# Editing a minibinder against a bacterial DUF7352 protein

The binder covers a surface of strands and loops on its target, a bacterial DUF7352 domain-containing protein, shown here as what may be a single domain. Aromatic side chains lie on this surface alongside charged and polar ones. None of these binders has been made or assayed, and all structures and outcomes are computed.

Target sequence: MKVVWKYELNKRGIVFAKMPLGAEILSIQAQNNVPCIWALVDPEAELTDRAFETLATGEKVEDDNRRKYIGTYQMYGGEFVFHCFELLKK

Starting minibinder, 88 residues: GSKPLNYDNYTPEERERADALIARAARKLREKSGRGPQFVPNENGETVLRLYLDPSGKEYFEFDSFDDFFEKAATDPEARAEIERQIQ

Predicted starting complex, target first:
Amino acid sequence: MKVVWKYELNKRGIVFAKMPLGAEILSIQAQNNVPCIWALVDPEAELTDRAFETLATGEKVEDDNRRKYIGTYQMYGGEFVFHCFELLKK
Amino acid sequence: GSKPLNYDNYTPEERERADALIARAARKLREKSGRGPQFVPNENGETVLRLYLDPSGKEYFEFDSFDDFFEKAATDPEARAEIERQIQ
Repeated sequence: MKVVWKYELNKRGIVFAKMPLGAEILSIQAQNNVPCIWALVDPEAELTDRAFETLATGEKVEDDNRRKYIGTYQMYGGEFVFHCFELLKK
Repeated sequence: GSKPLNYDNYTPEERERADALIARAARKLREKSGRGPQFVPNENGETVLRLYLDPSGKEYFEFDSFDDFFEKAATDPEARAEIERQIQ
């Protein structure tokens, strides 16, 4: 059985979240000014670290082929726009 | 650039204060200048955040990053006072 879990991103830059192995990232949105990832997970699977990085429009993104785009979200009534990438292990 | 924002470094009061000022300042300065917040390269090629004070684009607040802006809004009373003065 799979369920959707929410993960709050408690910082910008690189954030590690412990997710059940095989978790599928569904979306990223700000909820009450807190950036959150929703993932489809198997609650019985072993936990593993996943890494995410959030950058504003115009900020530099490292070009090292490690980043998979997750999504874009707005904060502060749309005045600021952020983009989230997952950092893939090599 | 400044260190990445970590919400755990701020009290709930500091976070609420920063979020409120950021939202109001960005909206008010967009209304005043006709320009939203922009991330642009400075003279050294480093990306900085600008909040424009007038329609000409010649006057603006400049922060090293969004995270720098958040830090000042949360913890720097002099920075907050200057921002408040400009957004009246």

Every edit is to the binder. Each mutant is built from and compared with the incumbent, the best design so far.

## 1. p.Ala20Asp

Binder Ala20, in helix 1, has no lasting contact with the target. With aspartate there, predicted affinity holds level and the incumbent stays. The new side chain finds no partner either, which probably explains the indifference.

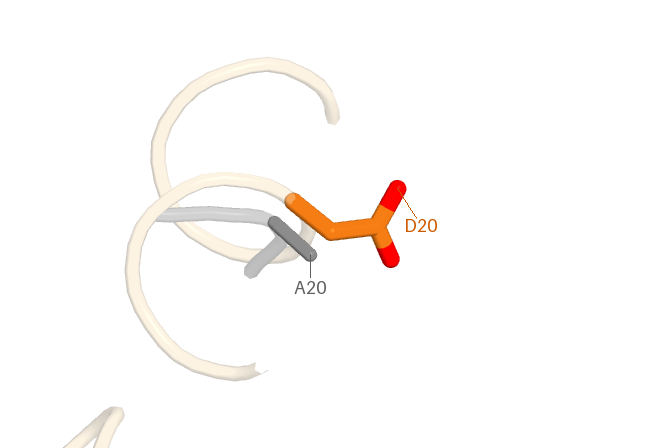
The p.Ala20Asp site has no target residue near enough to draw; close-ups show old side chains in gray, new ones in orange and target residues in blue. Each close-up shows one of several predicted models, with close polar atoms joined by dashes; the description keeps to bonds found in a majority of the models.

## 2. p.Ala23Ser

Ala23, a turn further along, rests against target Tyr76. The mutant ranks about the same and is not kept. Serine retains the contact, apparently small enough to fit where alanine does.

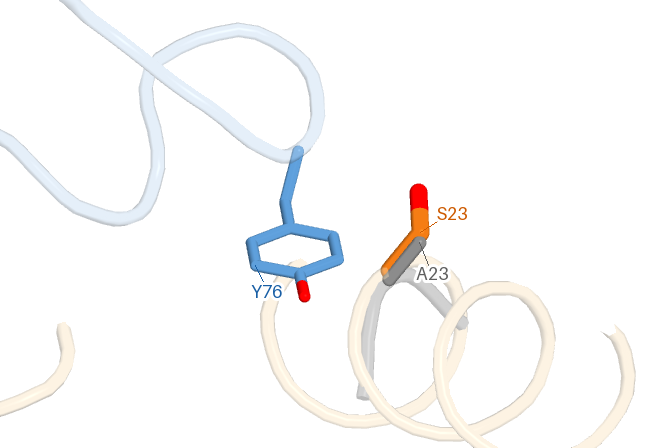
The p.Ala23Ser edit with target Tyr76.

## 3. p.Tyr7Phe and p.Arg30Tyr

Tyr7, in the binder's N-terminal loop, lies against target Asn10, and their backbones are hydrogen bonded. Arg30 in helix 1 forms a salt bridge with target Glu79. Predicted affinity falls, so the pair is dropped. Phe7 preserves the old contacts, whereas Tyr30 only grazes Glu79. The lost charge pair is the likelier cause, though neither edit is tried alone.

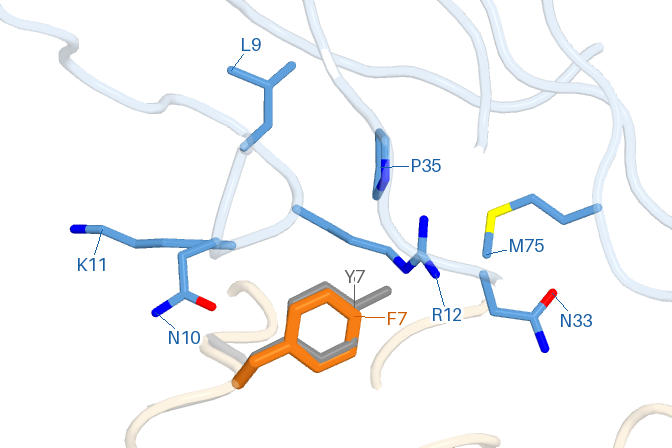
The p.Tyr7Phe edit among target residues including Asn10, Lys11, Arg12 and Asn33.

## 4. p.Tyr7Arg and p.Phe70Leu

Arginine replaces the Tyr7 that meets target Asn10, and leucine replaces Phe70, a helix 2 residue brushing target Tyr76. The mutant performs much like the incumbent in silico and is set aside.

The pose shifts, however. Arg7 pairs with target Glu8, and Leu70 has no stable contact. Binder Leu5 leaves target Arg12 for target Tyr7 and Ala17, while binder Asp8 loses its hydrogen bond to target Asn10. Binder Asp67 gains one to the backbone of target Arg12. Gains and losses may roughly cancel.

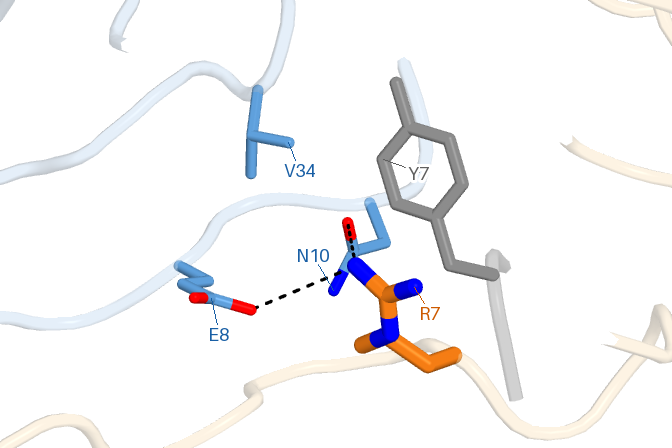
The p.Tyr7Arg edit with target Glu8, Asn10 and Val34, the old binder laid onto the new pose.

## 5. p.Ile22Phe and p.Phe70Tyr

Ile22 in helix 1 nestles against target Tyr76 and Phe80, while Phe70 just reaches target Tyr76. This mutant is expected to be a far weaker binder and is discarded. Its placement on the target is too uncertain to read contacts from. A ring at position 22 might crowd the target's aromatics, but this pair cannot separate the edits.

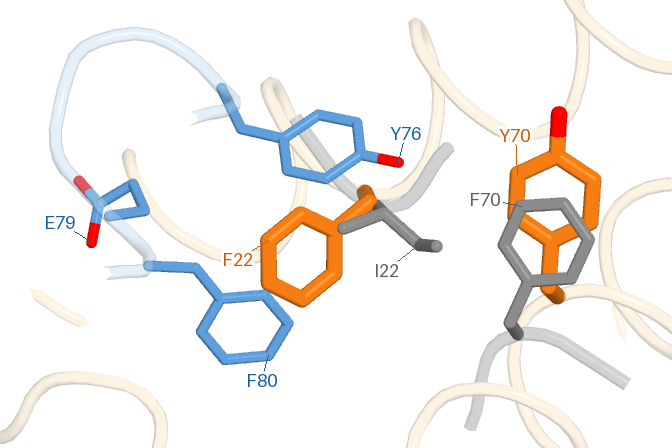
The p.Ile22Phe and p.Phe70Tyr edits with target Tyr76, Glu79 and Phe80.

## 6. p.Arg27Ala

Arg27 in helix 1 makes only glancing contact with target Glu79. Trimming it leaves predicted affinity about where it was, and the incumbent stands. Alanine is just as marginal a neighbour, suggesting that this arginine contributes little despite the nearby negative charge.

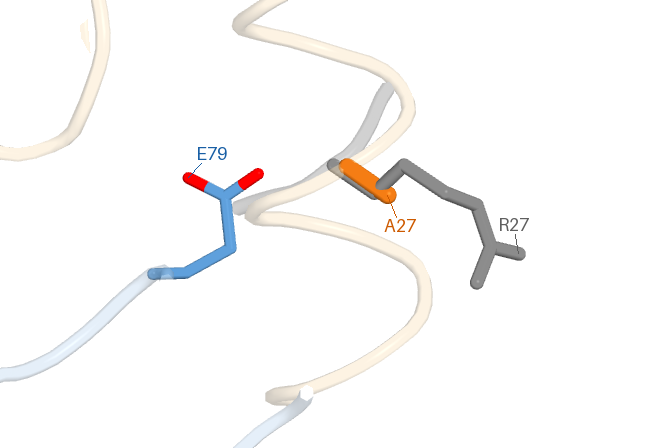
The p.Arg27Ala edit with target Glu79.

## 7. p.Asn6Asp and p.Tyr7Arg

In the N-terminal loop, Asn6 leans on target Lys11 and Tyr7 on target Asn10. Predicted affinity rises, and this mutant becomes the incumbent.

Asp6 stays against Lys11. Arg7 keeps the backbone hydrogen bond to Asn10 and reaches target Val34, although binder Asp8 loses its bond to Asn10. A negative charge plausibly suits the neighbourhood of target Lys11 and Arg12, but Asp6 shows no salt bridge, and the credit belongs to the pair.

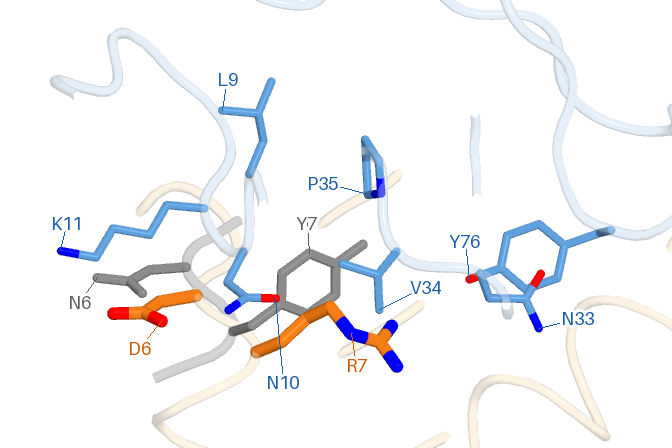
The p.Asn6Asp and p.Tyr7Arg edits among target residues including Asn10, Lys11, Asn33 and Val34.

## 8. p.Arg7Gln

Arg7 now touches target Val34 and shares a backbone hydrogen bond with target Asn10. With glutamine the ranking hardly moves, so arginine is retained.

The pose changes and Gln7 has no regular partner. Binder Leu5 and Asp6 let go of target Arg12 and Lys11, while binder Lys3 meets target Trp5 and binder Phe66 meets target Arg12. The loop seems to have alternative arrangements of similar merit.

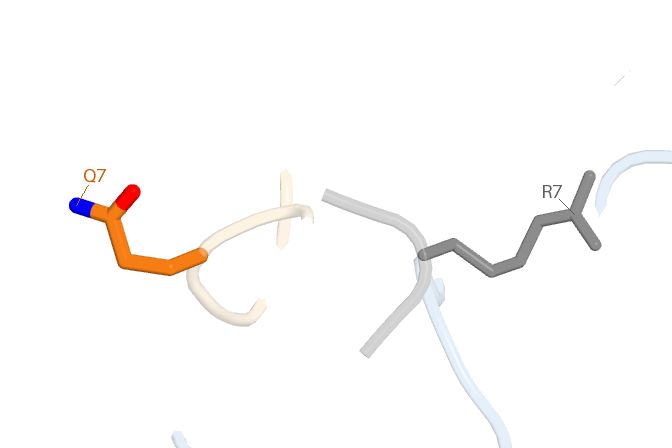
The p.Arg7Gln edit, with the old binder laid onto the new pose and no target residue near enough to draw.

## 9. p.Pro4Ala and p.Phe66His

Pro4 in the N-terminal loop touches target Arg12, and Phe66 in helix 2 sits against target Tyr76, Phe80 and Phe82. The mutant underperforms in silico and is not carried forward. Ala4 loses the contact, while His66 keeps all its aromatic neighbours and adds a hydrogen bond to Tyr76. A floppier loop, or a more polar ring in a greasy site, could outweigh that bond.

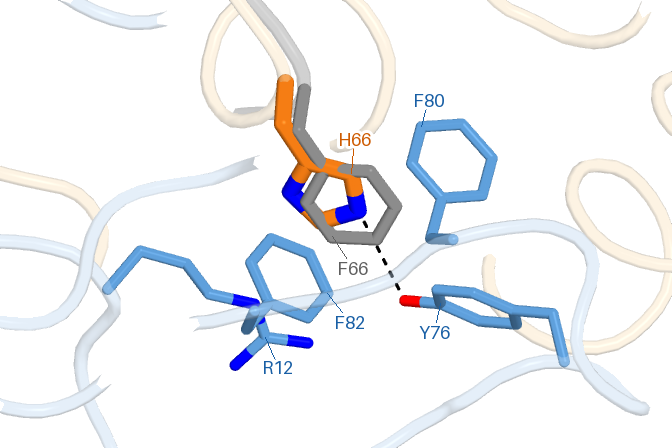
The p.Phe66His edit with target Arg12, Tyr76, Phe80 and Phe82.

## 10. p.Leu5Ile and p.Ala26Lys

Leu5 lies along target Arg12, with a hydrogen bond between their backbones, and Ala26 in helix 1 abuts target Glu79. Predicted affinity falls sharply, leaving the incumbent in place. No reliable pose emerges. Lysine may be too long for position 26 despite its complementary charge, or isoleucine's branching may disturb the loop.

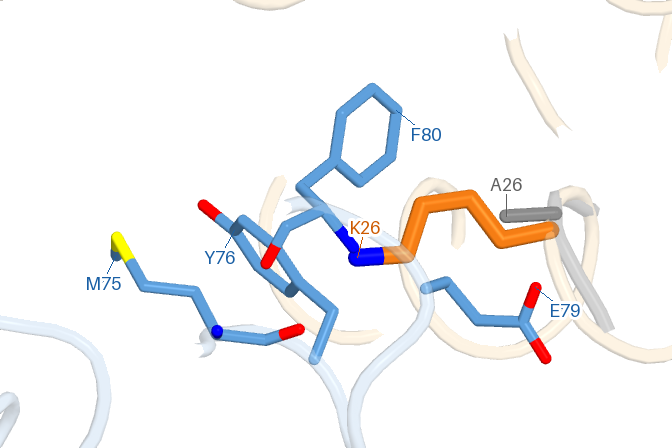
The p.Ala26Lys edit near target Met75, Tyr76, Glu79 and Phe80, the mutant laid onto the earlier design's pose.

## 11. p.Phe66Tyr

Phe66 faces the aromatic cluster of target Tyr76, Phe80 and Phe82. The tyrosine mutant is expected to be a stronger binder and takes over as incumbent. Tyr66 keeps that packing and hydrogen bonds to Tyr76. Histidine makes such a bond too in mutant 9, so any advantage probably depends on also keeping a large, mostly nonpolar ring.

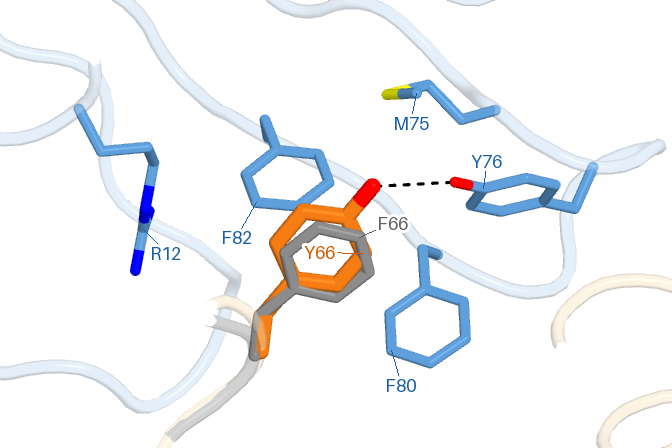
The p.Phe66Tyr edit with target Arg12, Met75, Tyr76, Phe80 and Phe82.

## 12. p.Asp6Tyr and p.Tyr66Lys

Asp6 contacts target Lys11, while Tyr66 packs into the target's aromatic cluster and bonds to its Tyr76. The mutant ranks far worse and is rejected.

In a shifted pose, Lys66 has no lasting contact and Tyr6 moves to target Asn10 and Val15. Binder Pro4 and Leu5 release target Arg12. New contacts, from binder Phe39 to target Phe82 and binder Thr47 to target Glu59, evidently do not compensate. A flexible cation is probably a poor substitute for the ring, though the loop edit may share the blame.

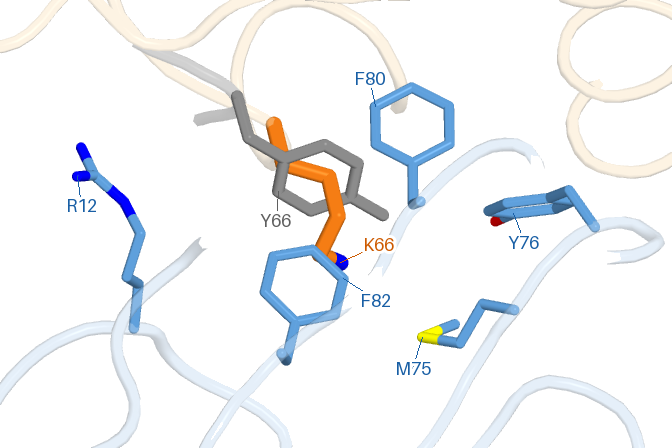
The p.Tyr66Lys edit with target Arg12, Met75, Tyr76, Phe80 and Phe82.

## 13. p.Asp67Asn

Asp67 in helix 2 forms a salt bridge with target Arg12. Swapping it for its neutral amide makes predicted affinity fall steeply, so aspartate stays. Asn67 still touches Arg12, but without the bridge, and that arginine trades contact with binder Pro4 for binder Tyr66. Because the edit preserves size and shape, the charge is very likely what matters.

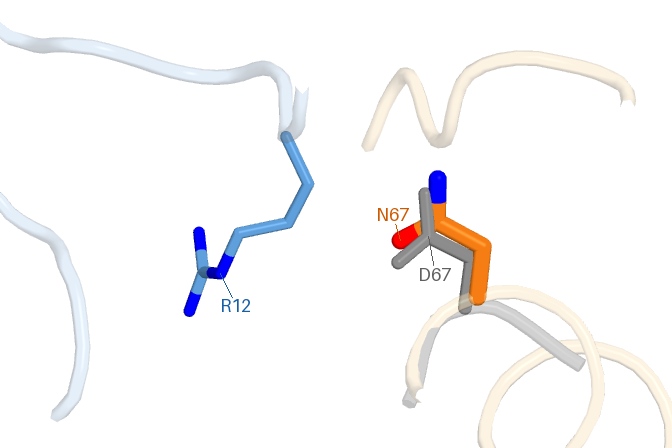
The p.Asp67Asn edit with target Arg12.

## 14. p.Phe70Tyr

Phe70 sits at the edge of the interface, skimming target Tyr76. The mutant outperforms the incumbent in silico and replaces it. Tyr70 touches Tyr76 just as lightly, so the contacts do not explain the gain. The result points to p.Ile22Phe as the trouble in mutant 5, although the background has changed since then.

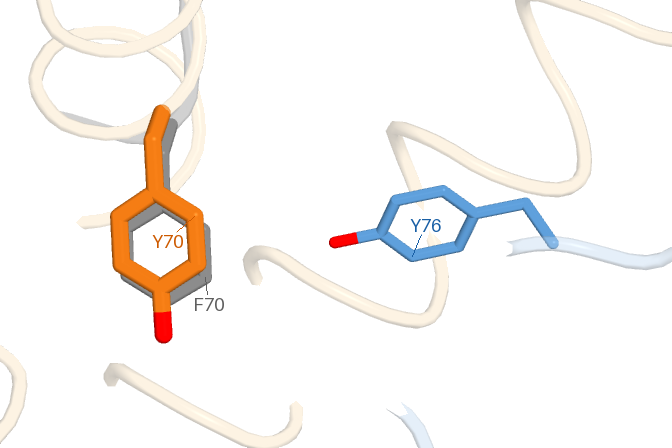
The p.Phe70Tyr edit with target Tyr76.

## 15. p.Ala23Ser and p.Tyr66Phe

Ala23 and Tyr66 both touch target Tyr76, the latter also hydrogen bonding to it and contacting target Phe80 and Phe82. Predicted affinity is essentially unchanged, and neither edit is adopted. Both new residues keep the packing, but Phe66 cannot make the bond. This tempers mutant 11: the ring looks more important than its hydroxyl, whose benefit may depend on the surrounding residues.

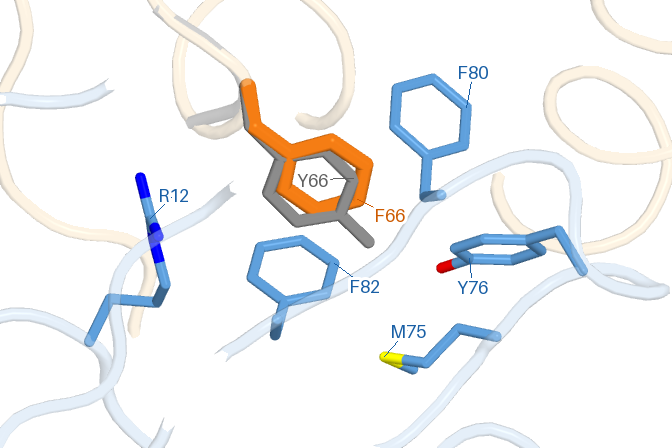
The p.Tyr66Phe edit with target Arg12, Met75, Tyr76, Phe80 and Phe82.

## 16. p.Thr47Leu

Thr47, in binder strand 2, rests on target Glu59. With leucine, a much weaker binder is expected, and the incumbent remains. Leu47 only skims target Gly58, Glu59 and Lys60. Binder Gly45 loses its backbone hydrogen bond to Lys60, and binder Phe39 parts from target Phe80. The larger, nonpolar side chain seems to unseat the binder's strands from this polar loop.

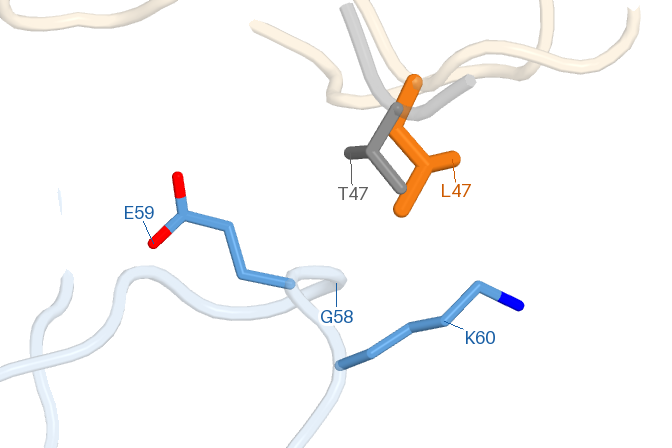
The p.Thr47Leu edit with target Gly58, Glu59 and Lys60.

## 17. p.Ala26Ser and p.Phe39Glu

Ala26 adjoins target Glu79, and Phe39 in strand 1 spans target Ala56, Gly58, Glu59 and Phe80. The mutant ranks worse and is not kept. Ser26 holds its contact, but Glu39 reaches only target Ala56 and Thr57. Binder Thr47 gains a hydrogen bond to the backbone of Gly58. Replacing a ring with an acid near Glu59 is the more plausible cost, though it is not isolated.

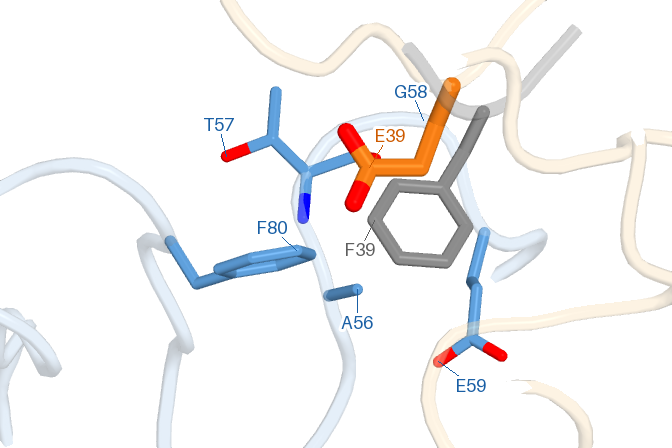
The p.Phe39Glu edit with target Ala56, Thr57, Gly58, Glu59 and Phe80.

## The best design

Mutant 14 is the overall best, carrying p.Asn6Asp, p.Tyr7Arg, p.Phe66Tyr and p.Phe70Tyr. It ranks far better than the starting design, and its interface is modelled with confidence.

Final sequence: GSKPLDRDNYTPEERERADALIARAARKLREKSGRGPQFVPNENGETVLRLYLDPSGKEYFEFDSYDDFYEKAATDPEARAEIERQIQ

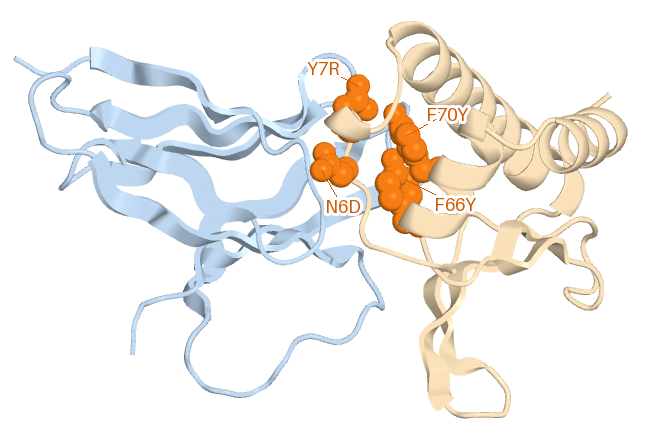
The final complex, with the target pale blue, the binder pale orange and side chains that differ from the start as orange spheres.

## What this target wants

The predictions favor nonpolar cover for target Tyr76, Phe80 and Phe82, supplied by binder Ile22, Phe39, Leu49, Tyr66 and Phe69. Position 66 does best with tyrosine or phenylalanine. Binder Asp19 adds a hydrogen bond to target Tyr76, and tyrosine is preferred at binder position 70 for reasons that remain unclear.

Around this core, they favor complementary charges: an acid at binder position 67 for target Arg12 and, less certainly, arginine at binder position 30 for target Glu79. Binder Thr47 suits the target's Gly58 to Lys60 loop. The best design pairs its N-terminal backbone with target Asn10 and Arg12 and carries Asp6 with Arg7, though glutamine also serves at position 7. Binder positions 20 and 27 tolerate the changes tried, and position 23 accepts alanine or serine.

The clearest edits to avoid are neutralizing Asp67 and putting leucine at position 47. On the weaker evidence of paired edits, the predictions also discourage bulk at binder positions 22 and 26, and polar or charged replacements for the rings at 39 and 66.